# Designing a minibinder against Bacillales MutT

The target is a Bacillales protein annotated as DNA mismatch repair protein MutT, possibly a single domain of it. Its binding site centres on a helix bearing glutamates and a tryptophan, with neighbouring strands and loops.

Target sequence: MLKYTLCFIRKGSKLLLLNRTKSPNMGLWNGVGGKIEENETPIEGILREAWEETGIALDTVIHAGNVTWKSDQANSGMYLFLADLPEGVETQTPLSTREGILEWKEIDWILHPDNKGIVDNIPIYLAKILNGQIDLEYKFTYKEDIMVRYEIVKLDNQKDLVKI

Starting binder, a three-helix design of 65 residues: MEALNELLLRLYAAEVEGMSEEELYELARRRVERIVRRHGDVSRREQRRLMRSFMRVYRAMARRR

Predicted structure:
């Protein structure tokens, strides 16, 4: 069971990002999400977190893969989700919230190779999940808060490693 | 990517397997009640939106068994 959820809420060519005021990743743009609570499934967790952080009650959500990491401090991971902005919902941005600043960001801006304003692992997975590759796990290794390597595997391959 | 979504929904459907509509509603009600207790300032309109959100997801999960 991974400990966290992360969701990218989409409106056309934009994703709703949160620039958090607290560590980890303070001052960087990321999706919405957080820690899965006791007796809560990952999907229930992201429905709650999306509402808590944005006021949006999602009506669709897709599990789009997993991210796991090893670091000097801990091994952990998160379930990745995609969602569409529900019909008729207006979210004016930028919006200051208790968690940080919400803003609709162009996907082209997010994925620009010179972008230093997003969480560092986003460029590894985001384009793939937006393009429909939603069956992958992205395994990162960090040393001193620096990504030193990563590996991409299929979600189902961890149980079925040996097939033909 | 409907086939992949169906597989992932079936994986989560085990958590609501065999639940009736009434049982799904009770599950959703407990989740919304927990949010209300935490925040204390959730309007009736927001509570209804949250109920619809959880129920829509649970029904999708239950249809995949």
């Amino acid at each position: 069971m991974l400990k966290y959820t992360l969701c990218f809420i989409r409106k056309g060519s934009k994703l709703l990002l949160l620039n958090r005021t607290k560590s980890p990743n303070m001052g960087l743009w990321n999706g919405v999400g957080g820690k899965i609570e006791e007796n809560e499934t990952p999907i229930e967790g992201i429905l709650r977190e999306a509402w808590e952080e944005t006021g949006i009650a999602l009506d669709t959500v897709i599990h789009a893969g997993n991210v796991t990491w090893k670091s000097d401090q801990a091994n952990s991971g998160m379930y990745l989700f995609l969602a569409d902005l529900p019909e008729g919902v207006e979210t004016q941005t930028p919006l200051s919230t208790r968690e940080g600043i919400l803003e609709w960001k162009e996907i082209d801006w997010i994925l620009h190779p010179d972008n230093k304003g997003i969480v560092d692992n986003i460029p590894i997975y985001l384009a793939k999940i937006l393009n429909g590759q939603i069956d992958l796990e992205y395994k990162f290794t960090y040393k001193e808060d620096i990504m030193v390597r990563y590996e991409i595997v299929k979600l189902d391959n961890q149980k079925d490693l040996v097939k033909i | 990517m409907e086939a992949l979504n169906e597989l992932l929904l079936r994986l989560y459907a085990a958590e609501v397997e065999g639940m009736s509509e009434e049982e799904l509603y009770e599950l959703a009600r407990r989740r919304v009640e927990r949010i209300v207790r935490r925040h204390g300032d959730v309007s009736r309109r927001e509570q209804r939106r949250l109920m619809r959100s959880f129920m829509r997801v649970y029904r999708a999960m239950a249809r995949r068994r």

All structures and all gains or losses in binding are computed predictions, with no experiment to confirm them. Each step edits the working design, meaning the best binder so far, and its edits carry forward only if the variant ranks better. Residues belong to the binder unless identified as the target's.

## Contacts along the target's helix

Q: What does p.Tyr12Val/p.Arg31Tyr do in step 1?

A: The variant ranks far worse. In the starting design, Tyr12 on helix 1 rests against target Pro42 and Ile43, while Arg31 on helix 2 forms a salt bridge with target Glu44 and hydrogen-bonds to the backbone of target Asn39. Valine has less reach and tyrosine lacks arginine's charge, so either edit could explain why the variant cannot be placed reliably on the target.

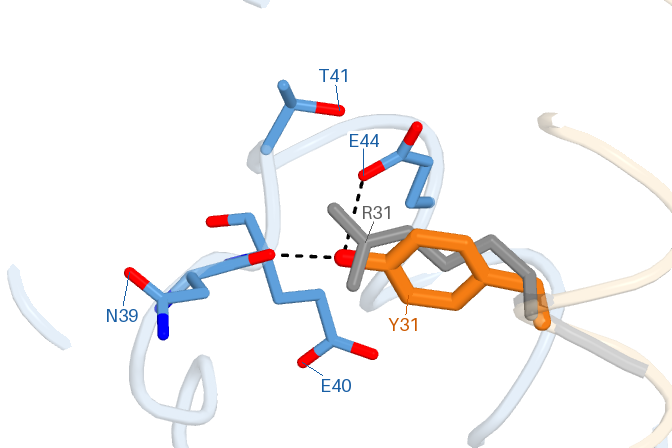
The p.Arg31Tyr edit, old side chain gray and new one orange, with target Asn39, Glu40, Thr41 and Glu44 in blue. These views use one predicted model apiece and draw its polar contacts as dashes; the text counts only contacts that most of the models share.

Q: How does p.Ile35Met/p.His39Met/p.Ser53Gln fare in step 2?

A: It ranks far worse, and its binding mode is uncertain. Before the edits, Ile35 and His39 lie against target Trp51, His39 hydrogen-bonds to target Glu52, and Ser53 on helix 3 bonds to the backbone of target Leu58. Methionine cannot reproduce histidine's polar bond, and glutamine may be too long for serine's place, but their effects cannot be separated.

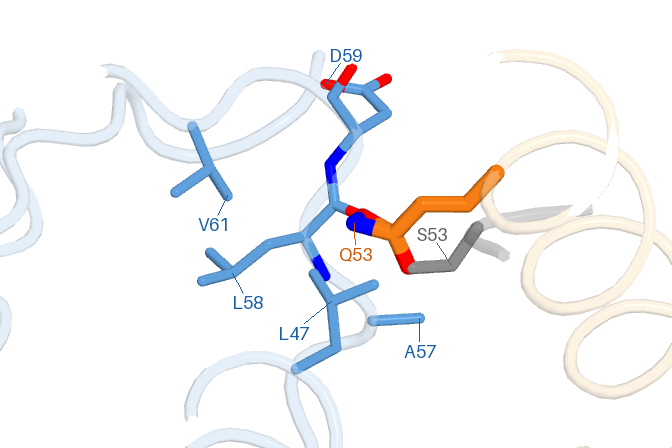
The p.Ser53Gln edit beside target Ala57, Leu58 and Asp59.

Q: Step 3 tries p.Arg38Gln/p.Leu50Pro/p.Phe54His. What follows?

A: A far worse rank follows, with no dependable model of the complex. Glutamine gives up Arg38's salt bridges to target Glu37 and Glu52. Proline may distort helix 3 where Leu50 meets target Trp51, and histidine is more polar than the Phe54 ring lying against target Glu44 and Leu47. Any of these could contribute.

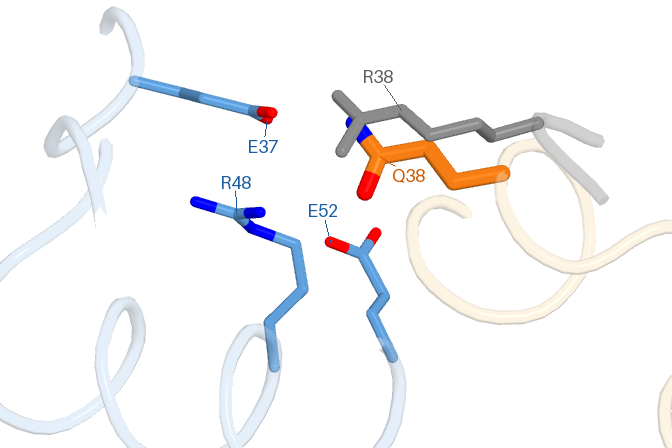
The p.Arg38Gln edit, overlaid on the earlier pose, with target Glu37, Arg48 and Glu52.

Q: Where does p.Met1Gln/p.Arg34Asn/p.Arg38Tyr rank in step 4?

A: Far worse than the working design. Met1 has no lasting contact, but Arg34 and Arg38 both pair with target Glu37, and Arg38 also with target Glu52. The new contacts are unresolved, though removing positive charge opposite this acidic patch is a plausible cost.

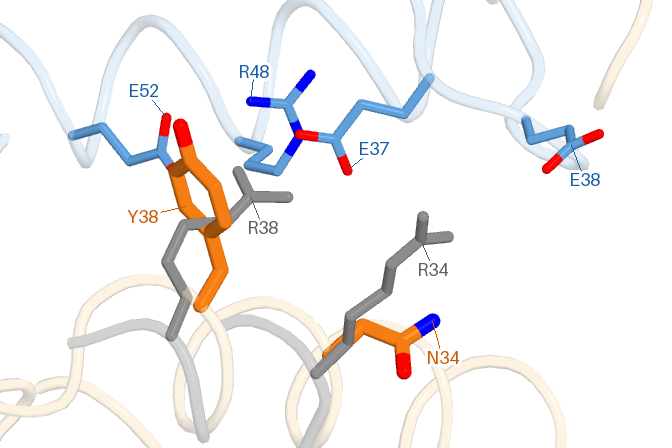
The p.Arg34Asn/p.Arg38Tyr edits, overlaid on the earlier pose, with target Glu37, Glu38, Arg48 and Glu52.

Q: What happens with p.Arg31Ala alone in step 5?

A: The design ranks worse and loses its well-defined placement. Alanine's methyl group can supply neither the salt bridge to target Glu44 nor the hydrogen bond to target Asn39. Because this is the only edit, it shows that the side chain at position 31 matters to the prediction.

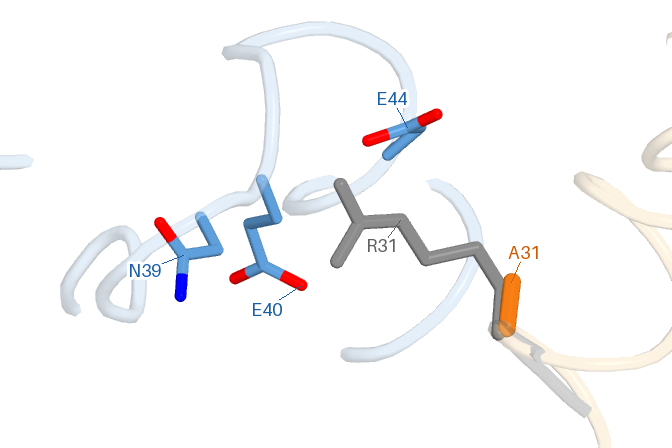
The p.Arg31Ala edit near target Asn39, Glu40 and Glu44.

Q: How does step 6, p.Leu4Val/p.Tyr12Arg/p.Val42Ile, compare?

A: It ranks worse. Val4 loses leucine's contact with target Ile134, while Ile42 touches target Trp51 as valine does. Arg12 trades tyrosine's packing against target Pro42 and Ile43 for contact with target Thr41 and a salt bridge to target Glu44. The added charge pair may not repay the lost nonpolar contacts.

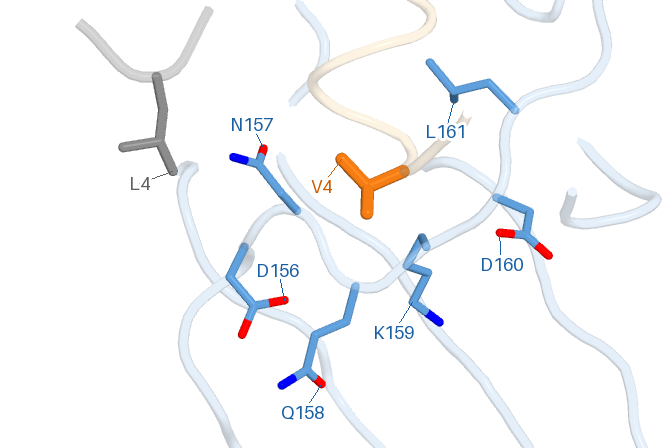
The p.Leu4Val edit, with the old binder overlaid on the new pose, near target Asp156 through Leu161.

Q: What is the effect of p.Ile35Val in step 7?

A: The rank is far worse. Ile35 fits against target Arg48 and Trp51, whereas the valine variant has no trustworthy bound arrangement. Both side chains are hydrophobic and beta-branched, differing by just one carbon, which suggests that this spot needs isoleucine's extra reach.

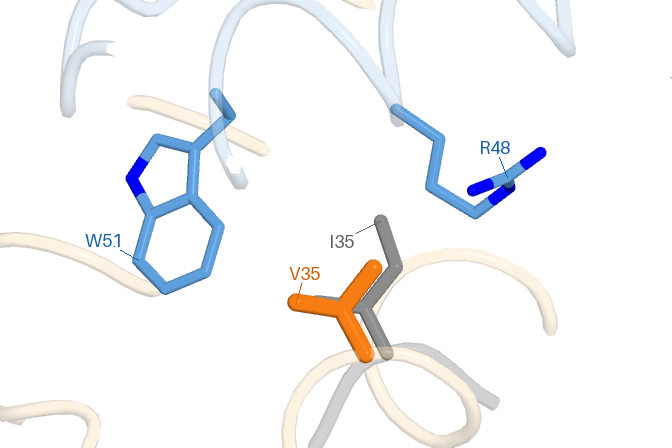
The p.Ile35Val edit with target Arg48 and Trp51.

Q: And p.Arg31Lys in step 8?

A: It ranks about the same, so Arg31 stays. Lysine keeps the salt bridge and packing with target Glu44 and the bond to the backbone of target Asn39. Elsewhere, Met1 gains contact with target Gly132 and Glu15 leaves target Thr41. Set beside alanine, lysine suggests that a long, positive side chain is what counts here.

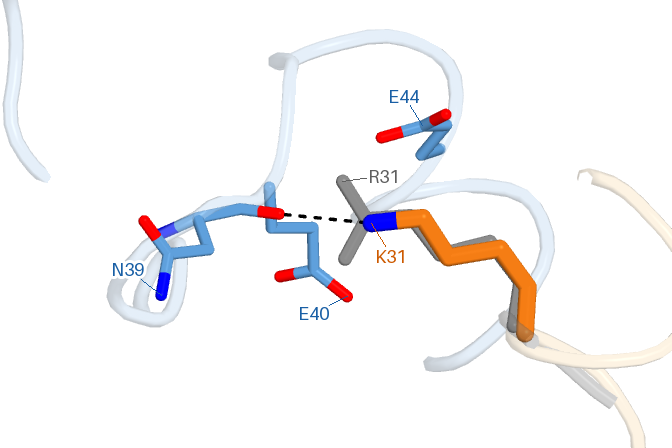
The p.Arg31Lys edit near target Asn39, Glu40 and Glu44.

## The binder's helix 3 and N-terminal loop

Q: Step 9 brings p.Leu4Ala/p.Arg34His/p.Glu46Leu. How does it rank?

A: Far worse, with no clear placement on the target. Alanine shortens the side chain touching target Ile134, and a mostly neutral histidine replaces the arginine paired with target Glu37. Leucine replaces Glu46, which lies against target Trp51. No single edit can be blamed.

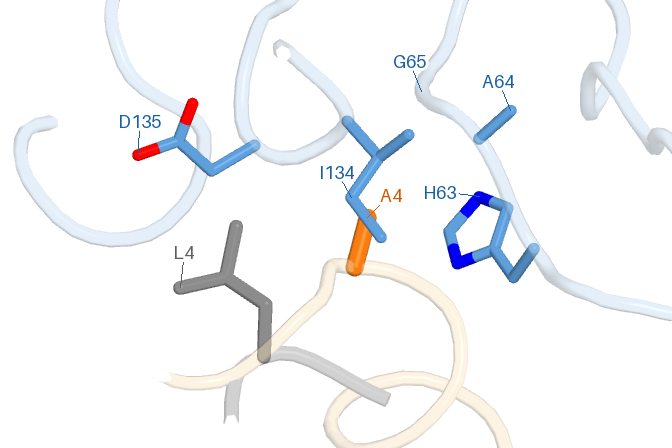
The p.Leu4Ala edit, overlaid on the earlier pose, near target His63, Ile134 and Asp135.

Q: What comes of p.Asn5Asp/p.Arg49Ala/p.Ser53Ala in step 10?

A: This combination ranks worse, and its contacts cannot be assigned. Asn5 only grazes target Ile62 and Ile134, as Arg49 does target Ala57. Ser53 is more engaged, touching target Ala57 and bonding to the backbone of target Leu58. Losing its hydroxyl is one possible cause, though that edit is not isolated.

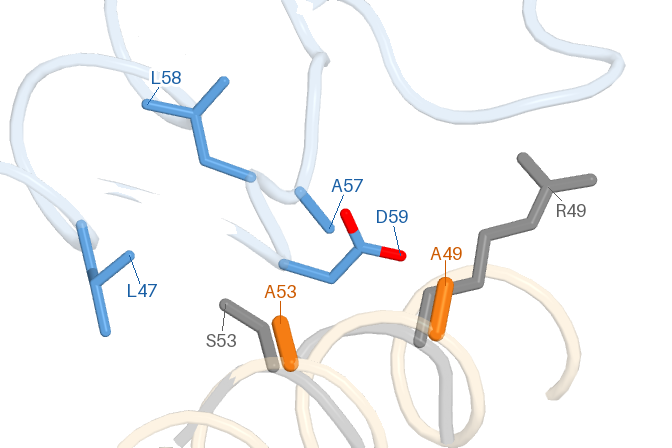
The p.Arg49Ala/p.Ser53Ala edits with target Leu47, Ala57, Leu58 and Asp59.

Q: What does p.Glu46Trp do in step 11?

A: It ranks far worse. Glu46 on helix 3 sits against target Trp51, and with tryptophan in its place no convincing complex emerges. Two indole rings can stack, but only with suitable room and orientation. The larger side chain may instead crowd this contact.

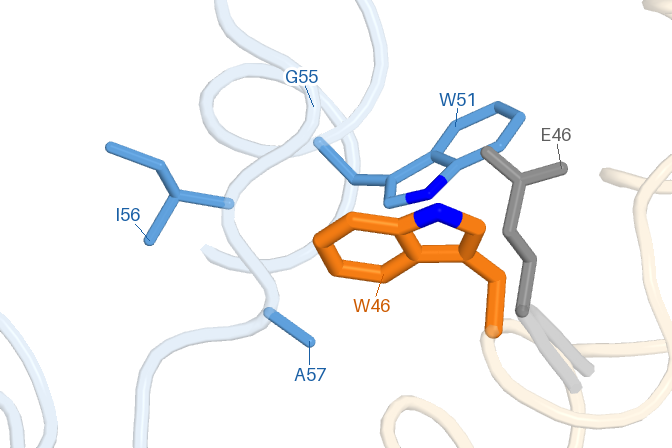
The p.Glu46Trp edit beside target Trp51, Gly55, Ile56 and Ala57.

Q: How does p.Met1Val/p.Arg31Glu/p.Val57Ile fare in step 12?

A: The variant ranks far worse and has no reliable binding mode. Glu31 would put a negative charge opposite target Glu44, and repulsion there would fit the other results at position 31. Isoleucine also adds bulk where Val57 meets target Leu47, so the cost may be shared. Met1 has no stable contact to lose.

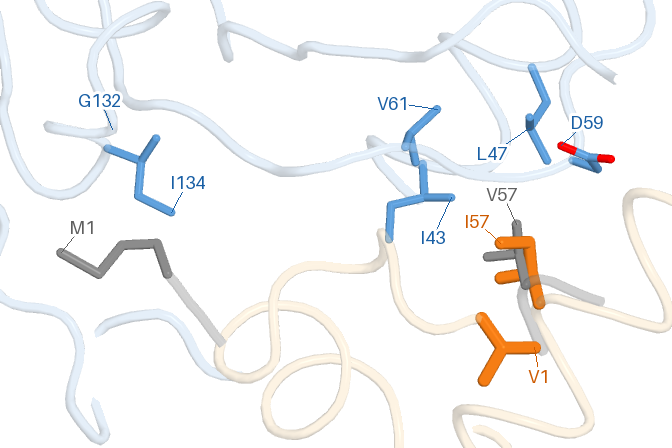
The p.Met1Val/p.Val57Ile edits with target Ile43, Leu47, Gly132 and Ile134.

Q: Where does p.Asn5Ser/p.Leu11Met/p.Phe54Tyr rank in step 13?

A: It ranks better and becomes the working design. Ser5 replaces asparagine's glancing contacts with a hydrogen bond to target His63. Met11 brushes target Tyr79 where leucine has no regular partner, and Tyr54 preserves the ring's packing against target Glu44 and Leu47. The binder also shifts, bringing Val57 onto target Ile43 and moving Glu15 from target Thr41 toward the like-charged target Glu44. The new bond may help, but the gain belongs to the edits together.

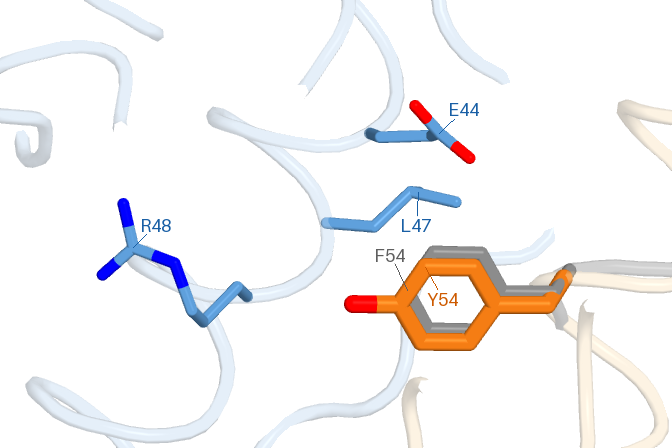
The p.Phe54Tyr edit with target Glu44, Leu47 and Arg48.

## The binder's helix 1 and the residues leading into it

Q: Step 14 tries p.Tyr12Leu/p.Leu27Trp/p.Arg49Lys. What is the result?

A: A far worse rank, with the bound position left uncertain. In the working design, Tyr12 now rests on target Thr41, while Leu27 and Arg49 only skim the target, the former at target Glu44. Losing the tyrosine ring or forcing tryptophan in near that glutamate could each disturb the fit. Lysine at least keeps the charge at position 49.

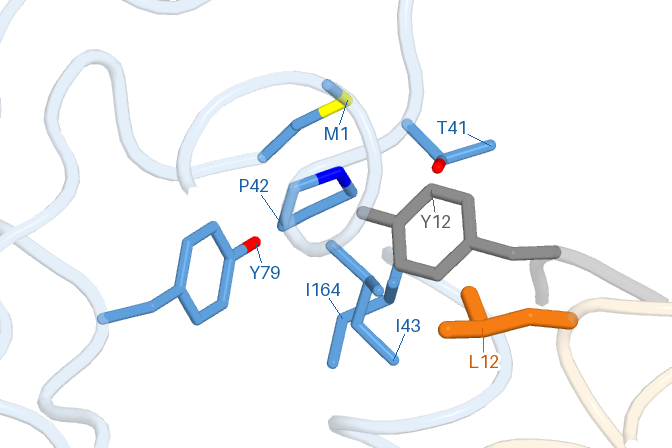
The p.Tyr12Leu edit near target Thr41, Pro42 and Ile43.

Q: What about p.Tyr12Phe/p.Glu15Lys/p.Leu50Phe in step 15?

A: This ranks far worse. Phe12 keeps the contact with target Thr41, and Lys15 removes a negative charge near target Glu44 while only grazing target Asn39 through Thr41. Phe50 extends leucine's contact with target Trp51 to target Leu47 and Ala57, as Ser53 loses its packing against that alanine. These contacts do not readily explain so large a drop.

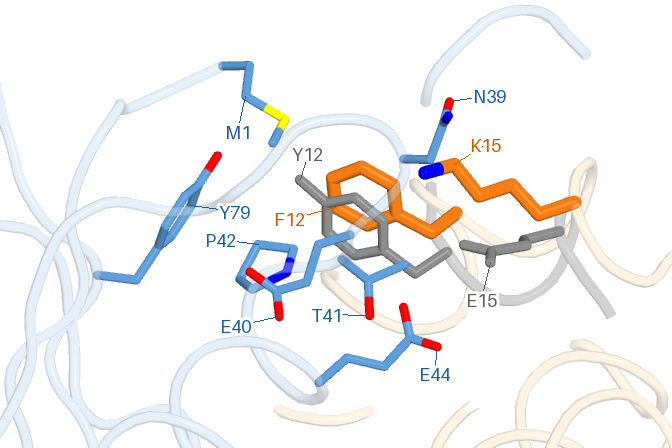
The p.Tyr12Phe/p.Glu15Lys edits with target Asn39, Glu40, Thr41 and Glu44.

Q: What is the effect of p.Glu6Asp in step 16?

A: The design ranks better, and Asp6 is kept. Neither acid at this helix 1 position makes a persistent target contact. The binder shifts, taking Glu15 away from target Glu44 and Ser53 off target Ala57. Reduced repulsion might help, but no direct contact explains the gain.

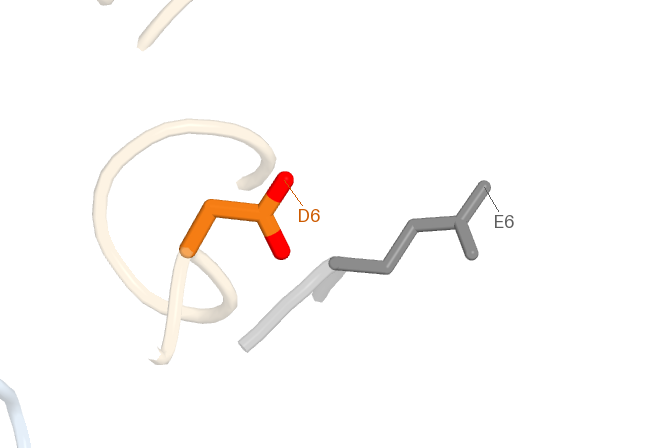
The p.Glu6Asp edit, with the old binder overlaid on the new pose and no target residue close enough to draw.

Q: How does step 17, p.Leu4Val/p.Leu8Lys/p.Arg38Trp, compare?

A: It ranks far worse, and the variant cannot be placed with confidence. By now Leu4 touches target Val61, and Leu8 nestles among target Ile43, His63, Tyr79 and Phe81. Lysine would bring a charge into that largely nonpolar patch, while tryptophan forfeits Arg38's salt bridges. Both are plausible costs.

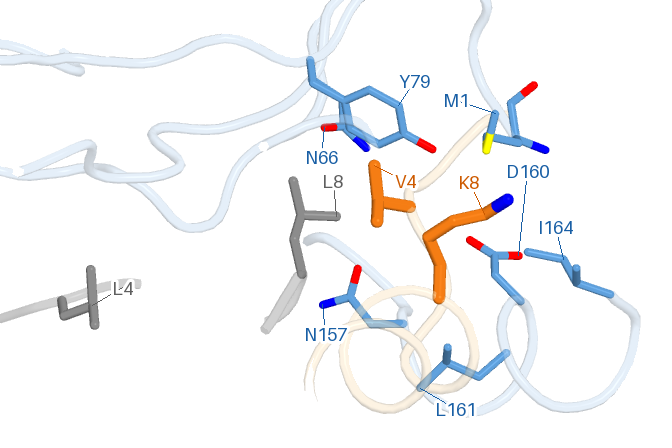
The p.Leu4Val/p.Leu8Lys edits, overlaid on the earlier pose, near target Asn66, Tyr79, Leu161 and Ile164.

Q: What comes of p.Met1Arg/p.Glu2Ile/p.Tyr12Met in step 18?

A: The variant ranks better, so all three edits carry forward. Where Met1 only brushes target Ile62, Arg1 makes a backbone-to-backbone hydrogen bond with target Val61. Ile2 meets target Ile164, whereas Glu2 has no regular partner. Met12 lies across target Thr41, Ile43 and Glu44, replacing tyrosine's contacts with target Thr41 and Pro42.

As the binder resettles, Ala3 touches target Ile62 and pairs its backbone with target Val61 and His63, much as an added strand would. This may outweigh the contacts lost between Leu8 and target Ile43 and between Arg31 and target Glu40, along with Arg56's salt bridge to target Asp59.

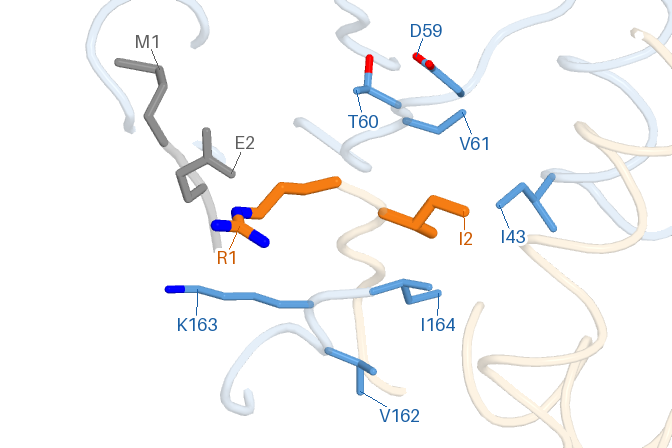
The p.Met1Arg/p.Glu2Ile edits, with the old binder overlaid on the new pose, near target Thr60, Val61 and Ile164.

Q: What does p.Leu7Glu/p.Arg49Ala do in step 19?

A: It ranks better, and both edits join the working design. Leu7 has no lasting contact, whereas Glu7 hydrogen-bonds to target Tyr79, whose hydroxyl suits a carboxylate partner. Ala49 skims target Ala57 just as arginine does. The new bond is a reasonable explanation, although neither edit is tested alone.

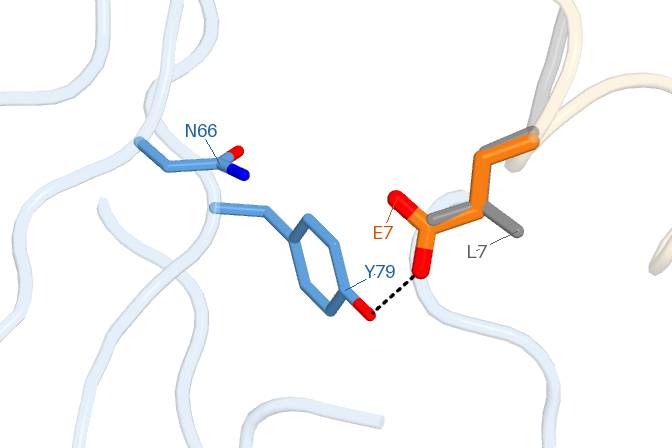
The p.Leu7Glu edit with target Asn66 and Tyr79.

## The whole interface

The best design combines the edits of steps 13, 16, 18 and 19. It ranks far better than the start, and its interface is predicted with confidence.

Final sequence: RIALSDELLRMMAAEVEGMSEEELYELARRRVERIVRRHGDVSRREQRALMRSYMRVYRAMARRR

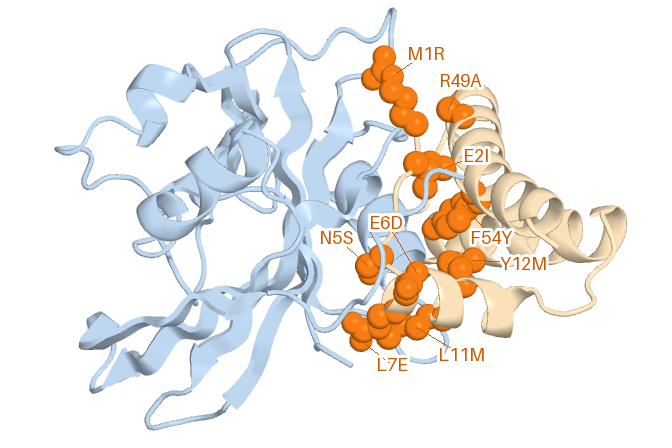
The final complex, target pale blue and binder pale orange, with side chains that differ from the start as orange spheres.

The predictions favor a binder that meets the target's glutamates with long, positive side chains: arginine or lysine at position 31 for target Glu44, and Arg34 and Arg38 for the patch formed by target Glu37 and Glu52. They also favor a close fit around target Trp51, provided by Ile35, His39, Val42, Glu46 and Leu50. Nearby, Ser53 bonds to the target backbone, an aromatic ring at position 54 covers target Leu47, and the unedited Tyr58 bonds to target Glu44.

Toward the binder's N terminus, the favored design pairs its backbone with target Val61 and His63, packs with nonpolar Ile2, Leu4, Leu8 and Met12, and offers Ser5 and Glu7 as hydrogen-bond partners for target His63 and Tyr79. These preferences come from combined edits and are less certain individually. Asp6 is favored on its own, without a direct contact.

The clearest things to avoid are shortening Ile35, putting tryptophan at position 46 and trimming position 31 to alanine. Combined edits also argue against neutralizing Arg34 or Arg38, placing a charge at position 8 and introducing proline into helix 3.